The starting design was a 117-residue nanobody set against PilZ, a bacterial pilus assembly protein. Nothing was tested at the bench, and all structures and effects on binding are computed predictions.

Target: MAEKRNINRYRKRLQLRFGENGPAHMAFTEDISESGLFIRTSRVYPPNTNLEIELLSIEDDELVNMKGVVMWAKAVPSALLRTAKKSGMGVKITNITSGEECYNKLLD

Starting nanobody: QVQLVESGGGLVQPGGSLRLSCAASRSVSRFLQYGWYRQAPGKERESVASHAVGLGPFYADSVKGRFTISRDNAKNTVYLQMNSLKPEDTAVYYCTTIDEDDDEPSWGQGTQVTVSS

Computed backbone of the complex, before any changes:
Amino acid sequence: MAEKRNINRYRKRLQLRFGENGPAHMAFTEDISESGLFIRTSRVYPPNTNLEIELLSIEDDELVNMKGVVMWAKAVPSALLRTAKKSGMGVKITNITSGEECYNKLLD
Amino acid sequence: QVQLVESGGGLVQPGGSLRLSCAASRSVSRFLQYGWYRQAPGKERESVASHAVGLGPFYADSVKGRFTISRDNAKNTVYLQMNSLKPEDTAVYYCTTIDEDDDEPSWGQGTQVTVSS
């Protein structure tokens, strides 16, 4: 009975690109953790979608390249939109293909 | 935090059917998303079926055409109808939900489904 809440999450708004067939779409994270990130975006994919992700660290002039899988998607219909309640996806990191040390420094 | 209690699991022969229920402590009409995940021993948890308001249902490829997710607002319950069950469907099944105030899903404790002859 695994629960996602047992991992430390850090509220960080980091710029990234993501997509199914390459990191084509721009967005920002809401939070990040050792094993995942929450992407704030109206472009949500269904659970089990594999994503390519390019996280931009402007200060380090480095990209963190990773692969992930969508674990859940929150789609807020336009009739229910509120300032504090936005669409997004919880994404599990399956592999960090480059920049892992840069990513680990962000977990604070 | 909403509490979710799954039931309806059990032992069933290949080709059989089960309907899982997920009773919620909060009105299911509030959920922006509800779903079912499963985890077999030694394997990672995977999404089986989910429904998102405005987007409709999504199913894992391995269960498409066999499983159906639904909810009953009057009974405050989310369901997973599982037909044509196979041994590879053996797992603990978890109910999940997200309402408009949540940034991550709530999870139930799970119910065991075993498909064996």

Numbering runs sequentially along each chain, not by an antibody scheme. The nanobody's CDR3 lay against target Trp72 and Lys74, with acidic side chains reaching Arg9 and Lys85. CDR1 touched target Lys74, Val76 and Pro77, CDR2 rested on Pro46, and the framework bonded to Asn48, Met71 and Lys92. Each mutant was made from and compared with the best design so far, called the reference.

The predicted effect of Ser50→Phe on binding was an improvement. The CDR2 serine had only grazed target Pro47, whereas the ring packed against Pro47 and Ala73, probably covering exposed nonpolar surface. Binder Gln33 also gained contact with target Lys74 and a hydrogen bond to the Ala75 backbone. This mutant became the reference.

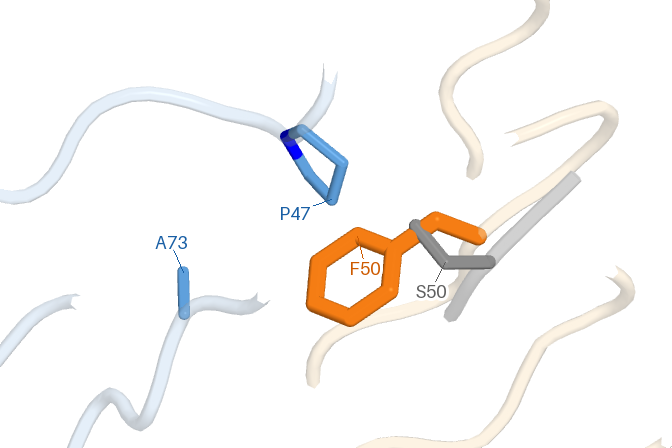
Ser50→Phe beside target Pro47 and Ala73, with the old side chain gray, the new one orange and target residues blue. Only one of the repeated predictions is pictured each time, with dashes for its possible hydrogen bonds; a bond that most other predictions lack is treated as absent in the text.

With Gln33→Ser/Phe50→Gly/Pro105→Leu, modelled binding stayed about level. Ser33 gave up the bond to target Ala75 and Gly50 made no lasting contact, while Leu105 took over proline's packing on Trp72. New packing by binder Leu55 and Phe58 along target Val44, Pro46 and Pro47 may have compensated. The reference was kept.

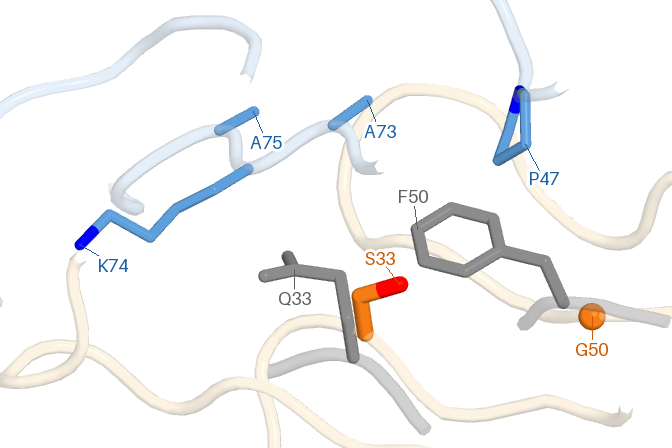
Gln33→Ser and Phe50→Gly with target Pro47, Ala73, Lys74 and Ala75.

When Pro105→Ser was introduced, the prediction was severe impairment. The CDR3 proline had lain against target Trp72, and the mutant could not be placed reliably. Since leucine had been tolerated there among other changes, the position probably needed nonpolar contact more than proline's rigidity.

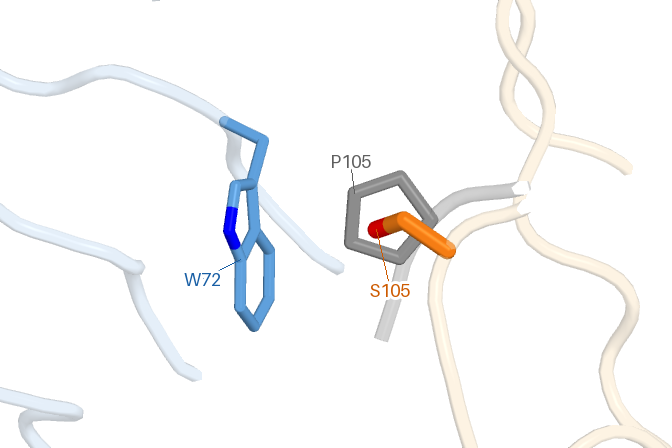
Pro105→Ser, overlaid on the reference pose, beside target Trp72.

After Asp103→Phe, the binder showed a large loss in predicted affinity. The CDR3 aspartate had formed a salt bridge with target Lys74, and no dependable complex emerged without it. A bulky, uncharged ring was presumably a poor partner for this basic patch.

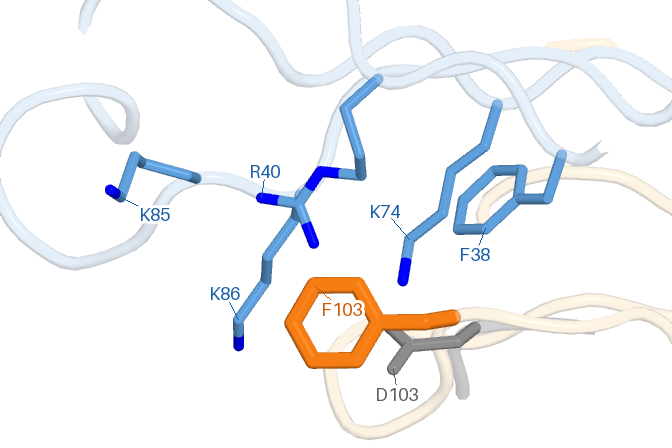
Asp103→Phe among target Phe38, Arg40, Lys74, Lys85 and Lys86.

The triple change Gln33→Asn/Glu100→Asp/Asp102→Glu was computed to stabilize binding. The shorter Asn33 kept the hydrogen bond to target Ala75, Asp100 added a backbone bond to Lys74, and Glu102 preserved its own. Binder Val53 also settled against target Ala75, Val76 and Pro77. No single change could be credited, and all three passed into the new reference.

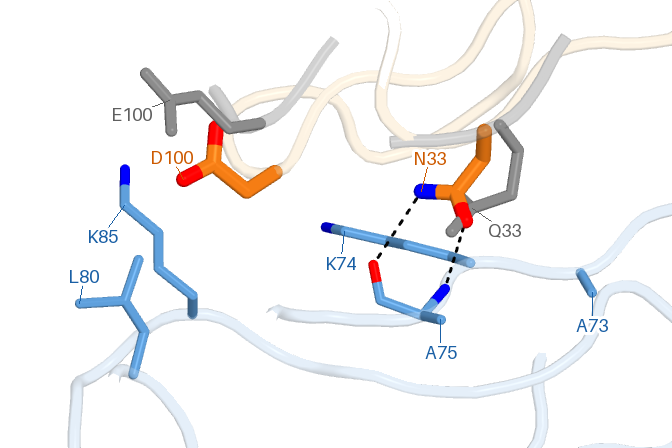
Gln33→Asn and Glu100→Asp with target Ala73, Lys74, Ala75, Leu80 and Lys85.

The effect of Asn33→Leu was a steep reduction in predicted binding. The model found no convincing placement. Leucine resembles asparagine in size but has no side-chain hydrogen-bonding group, so it may have left the backbone of target Ala75 covered without a partner.

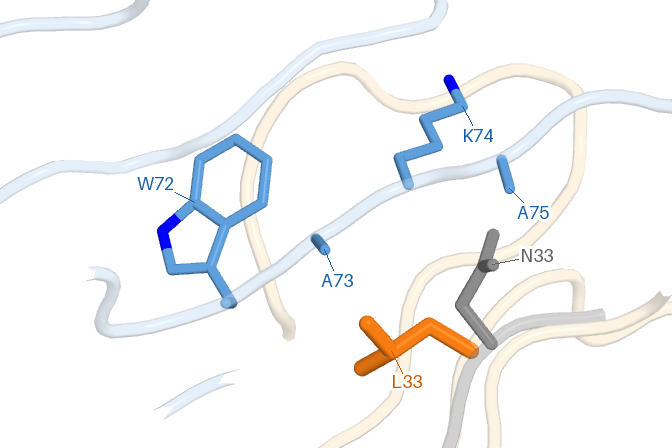
Asn33→Leu beside target Trp72, Ala73, Lys74 and Ala75.

With Ile98→Asn, predicted binding went down. The CDR3 isoleucine had packed on both target Trp72 and Lys74, but asparagine kept only the lysine, and packing by binder Val53 and Asp100 also diminished. A polar amide probably suited the tryptophan ring less well than a branched hydrocarbon.

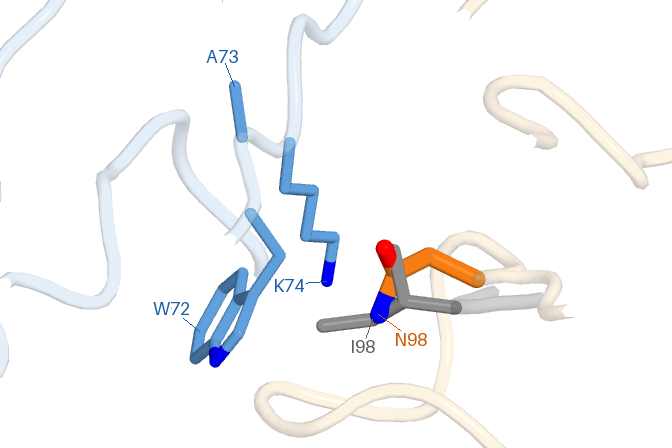
Ile98→Asn against target Trp72, Ala73 and Lys74.

For Phe50→Leu/Ile98→Gly/Asp101→Asn, the computed verdict was heavy impairment. No trustworthy pose remained. Asp101 had only brushed target Lys85, whereas Phe50 had covered Pro47 and Ala73, and Ile98 had covered Trp72 and Lys74. Shrinking both nonpolar side chains was a plausible but untested cause.

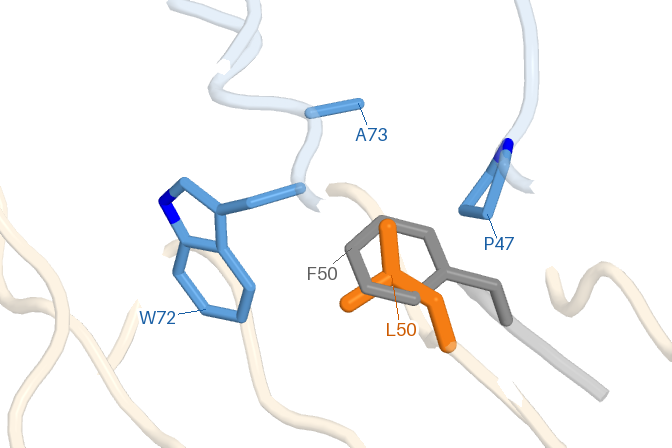
Phe50→Leu near target Pro47, Trp72 and Ala73.

After Asn33→His/Leu55→Arg/Ile98→Glu, expected affinity fell far below the reference. This mutant also lacked a credible pose. It replaced the amide bonded to target Ala75 and put charges where hydrocarbon had met Val44 and Trp72, any of which might have contributed.

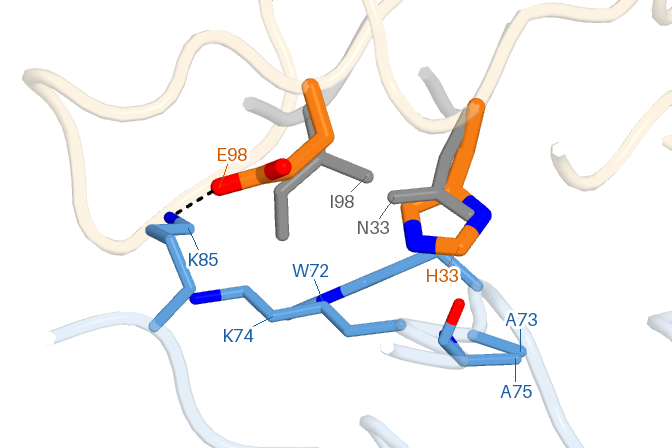
Asn33→His and Ile98→Glu with target Trp72, Ala73, Lys74, Ala75 and Lys85.

The change Asp100→Asn was roughly neutral for predicted binding. The backbone bond to target Lys74 survived, while packing on Lys85 disappeared and binder Asp103 found a salt bridge with target Arg40. The charge at position 100 therefore seemed dispensable, although the reference retained aspartate.

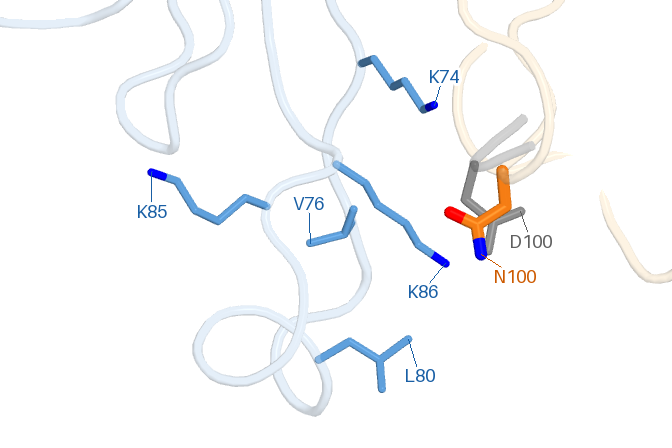
Asp100→Asn near target Lys74, Val76, Leu80, Lys85 and Lys86.

The modelled effect of Leu55→Glu/Phe58→Tyr/Ile98→Ala was a reduction in binding. Tyr58 still rested on target Pro46, but Glu55 left Val44 and Ala98 reached Trp72 without Lys74. Binder Val53 lost packing too. New contacts from binder Tyr37 and Asp103 apparently did not make up the difference.

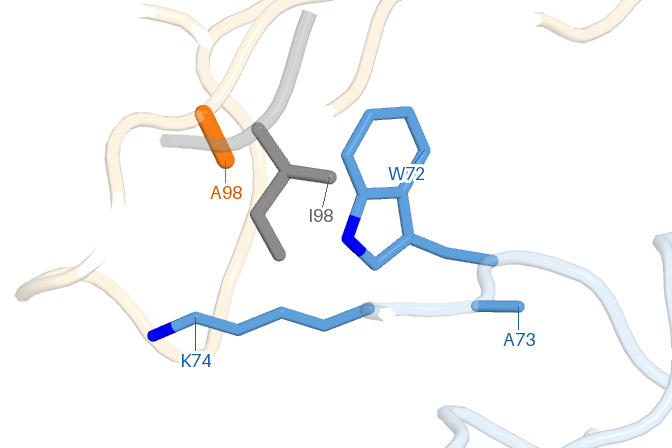
Ile98→Ala beside target Trp72, Ala73 and Lys74.

With Ala52→Ile, predicted binding went up. The CDR2 alanine had scarcely reached target Ala75, while isoleucine packed against Pro46 and Ala73, probably filling spare room on that nonpolar surface. Binder Asp103 also gained contact with target Phe38 and a salt bridge with Arg40. This mutant became the reference.

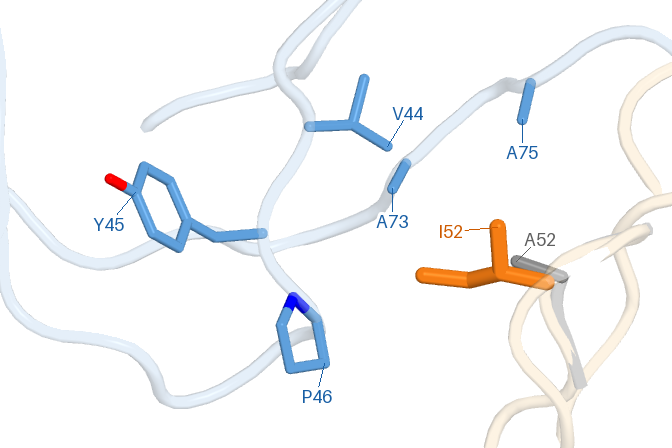
Ala52→Ile with target Val44, Tyr45, Pro46, Ala73 and Ala75.

When Ile52→Thr/Ile98→Asp/Asp101→Trp was introduced, the model predicted marked impairment. Thr52 traded target Pro46 and Ala73 for Ala75, Asp98 hardly met Trp72, and Trp101 stayed as peripheral as its predecessor. The nanobody shifted, losing the bonds from its Asp100 to target Lys74 and its Asp103 to Arg40. Making both isoleucines polar may have loosened its seating.

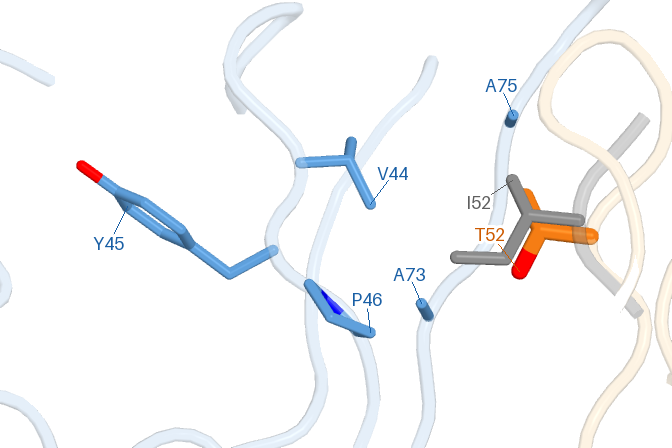
Ile52→Thr with target Val44, Tyr45, Pro46, Ala73 and Ala75.

After Phe58→Val, the binder showed a loss in computed affinity. Both side chains touched target Pro46, so the contacts alone did not explain it. Aromatic rings often stack well on proline, and valine may have offered too little surface.

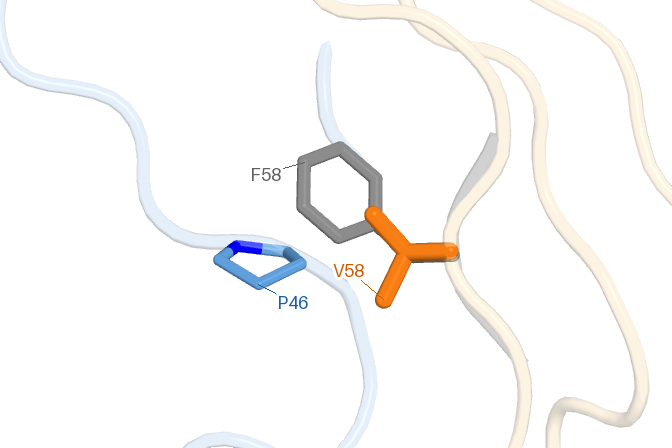
Phe58→Val against target Pro46.

The combination Leu55→Thr/Asp101→Ala/Glu104→Asp was predicted to be stabilizing. Positions 55 and 101 had little contact before or after, but Asp104 formed a salt bridge with target Arg9, which the glutamate had by then only skimmed. Binder Asp100 gained packing on target Ala84 and a backbone-to-backbone bond with Lys85, suggesting a better-seated CDR3. The changes were carried together into the reference, their separate shares unknown.

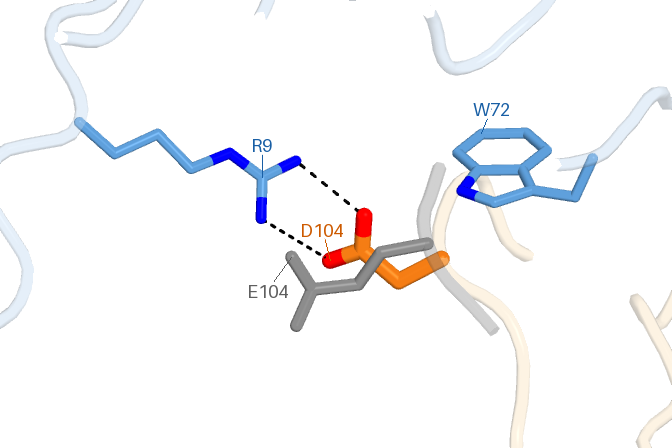
Glu104→Asp beside target Arg9 and Trp72.

The effect of Phe50→Ser/Pro57→Thr/Asp100→Glu on predicted binding was a large reduction. Ser50 kept target Pro47 but lost Ala73, and position 57 stayed clear of the target. Glu100 held only Leu80, giving up Ala84 and the backbone bonds to Lys74 and Lys85, while binder Asp103 lost its bridge to Lys74. Both CDR2 packing and the CDR3 network had thinned, so the cause could not be assigned to one change.

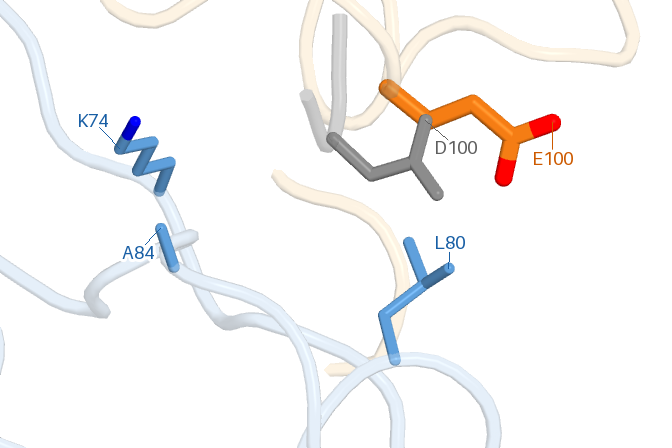
Asp100→Glu near target Lys74, Leu80 and Ala84.

With Asp104→Arg, modelled binding stayed about where it was. Arginine brought a like charge close to target Arg9, and binder Asp103 lost its bridge to Lys74. However, Arg104 packed on target Arg9 and Trp72 and paired with Asp31, which probably offset those costs. The reference kept aspartate.

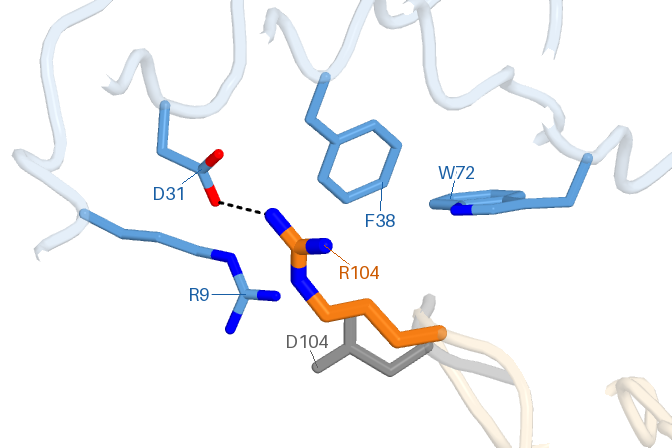
Asp104→Arg among target Arg9, Asp31, Phe38 and Trp72.

For Ile98→Met, the predicted verdict was impairment. Methionine still packed on target Trp72 and Lys74, but binder Asp100 lost Leu80 and Asp103 lost its bridge to Lys74, despite added CDR1 packing. Hydrophobicity alone seemed insufficient, and isoleucine's compact, branched shape may have helped position the loop.

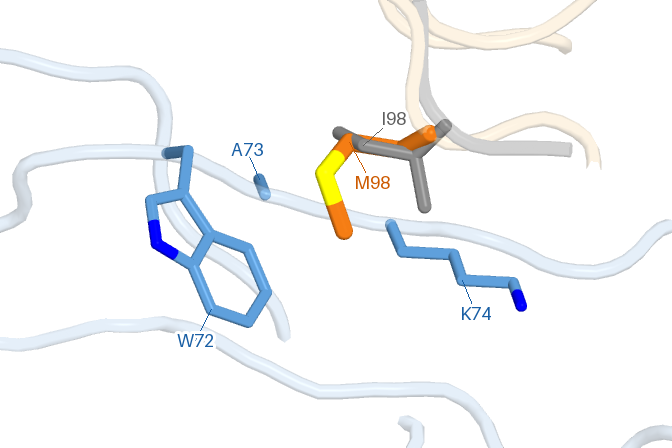
Ile98→Met against target Trp72, Ala73 and Lys74.

After Glu102→Pro, predicted affinity was below that of the reference. The backbone bond to target Lys74 vanished, and binder Asp100 lost its hold on Lys74, Leu80 and Ala84. Binder Asp103 also came close to the like-charged target Asp31. Proline lacks a backbone NH and restricts the chain, so it probably distorted a loop that had accepted either aspartate or glutamate.

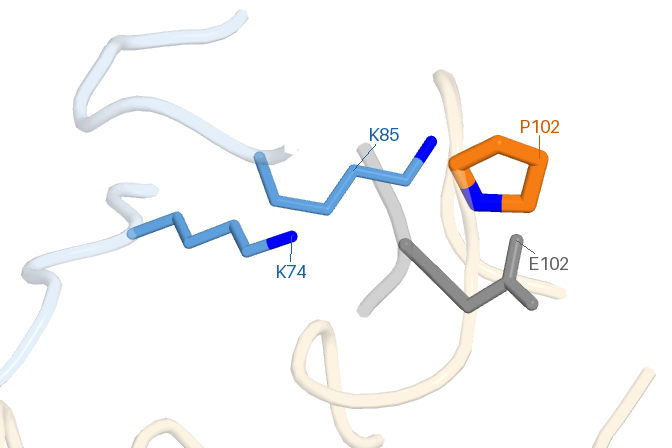
Glu102→Pro near target Lys74 and Lys85.

The best design overall carried Gln33→Asn/Ser50→Phe/Ala52→Ile/Leu55→Thr/Glu100→Asp/Asp101→Ala/Asp102→Glu/Glu104→Asp. Its interface was modelled with confidence, and its predicted binding was far better than at the start.

Final nanobody: QVQLVESGGGLVQPGGSLRLSCAASRSVSRFLNYGWYRQAPGKERESVAFHIVGTGPFYADSVKGRFTISRDNAKNTVYLQMNSLKPEDTAVYYCTTIDDAEDDPSWGQGTQVTVSS

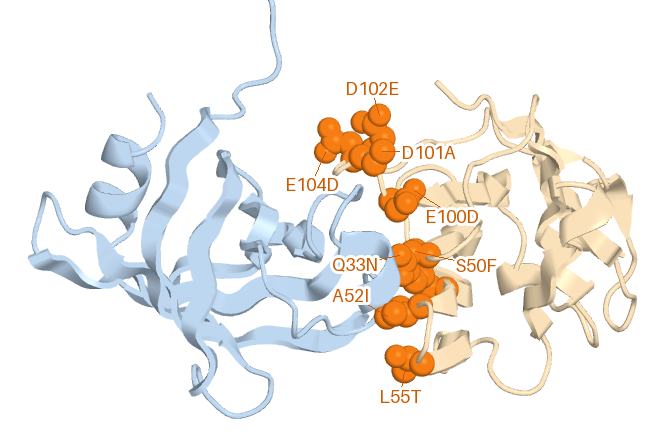
The final complex, with the target pale blue, the binder pale orange and side chains that differ from the start as orange spheres.

The predictions favored nonpolar cover for two target surfaces. Pro46, Pro47 and Ala73 were best met by binder Phe50, Ile52 and an aromatic ring at 58. Trp72 called for isoleucine at binder position 98 and a nonpolar residue at 105. Between these surfaces, a small amide at binder position 33 suited the backbone of target Ala75.

On the basic side of the target, the predictions favored binder Asp103 facing Arg40, Lys74 and Lys85, with a short side chain at 100 and a backbone at 102 free to bond to Lys74. Binder position 104 accepted either charge, and 55 and 101 contributed little direct contact. The substitutions to avoid were leucine at 33, valine at 58, polar or flexible replacements at 98, proline at 102, a bulky hydrophobe at 103 and serine at 105.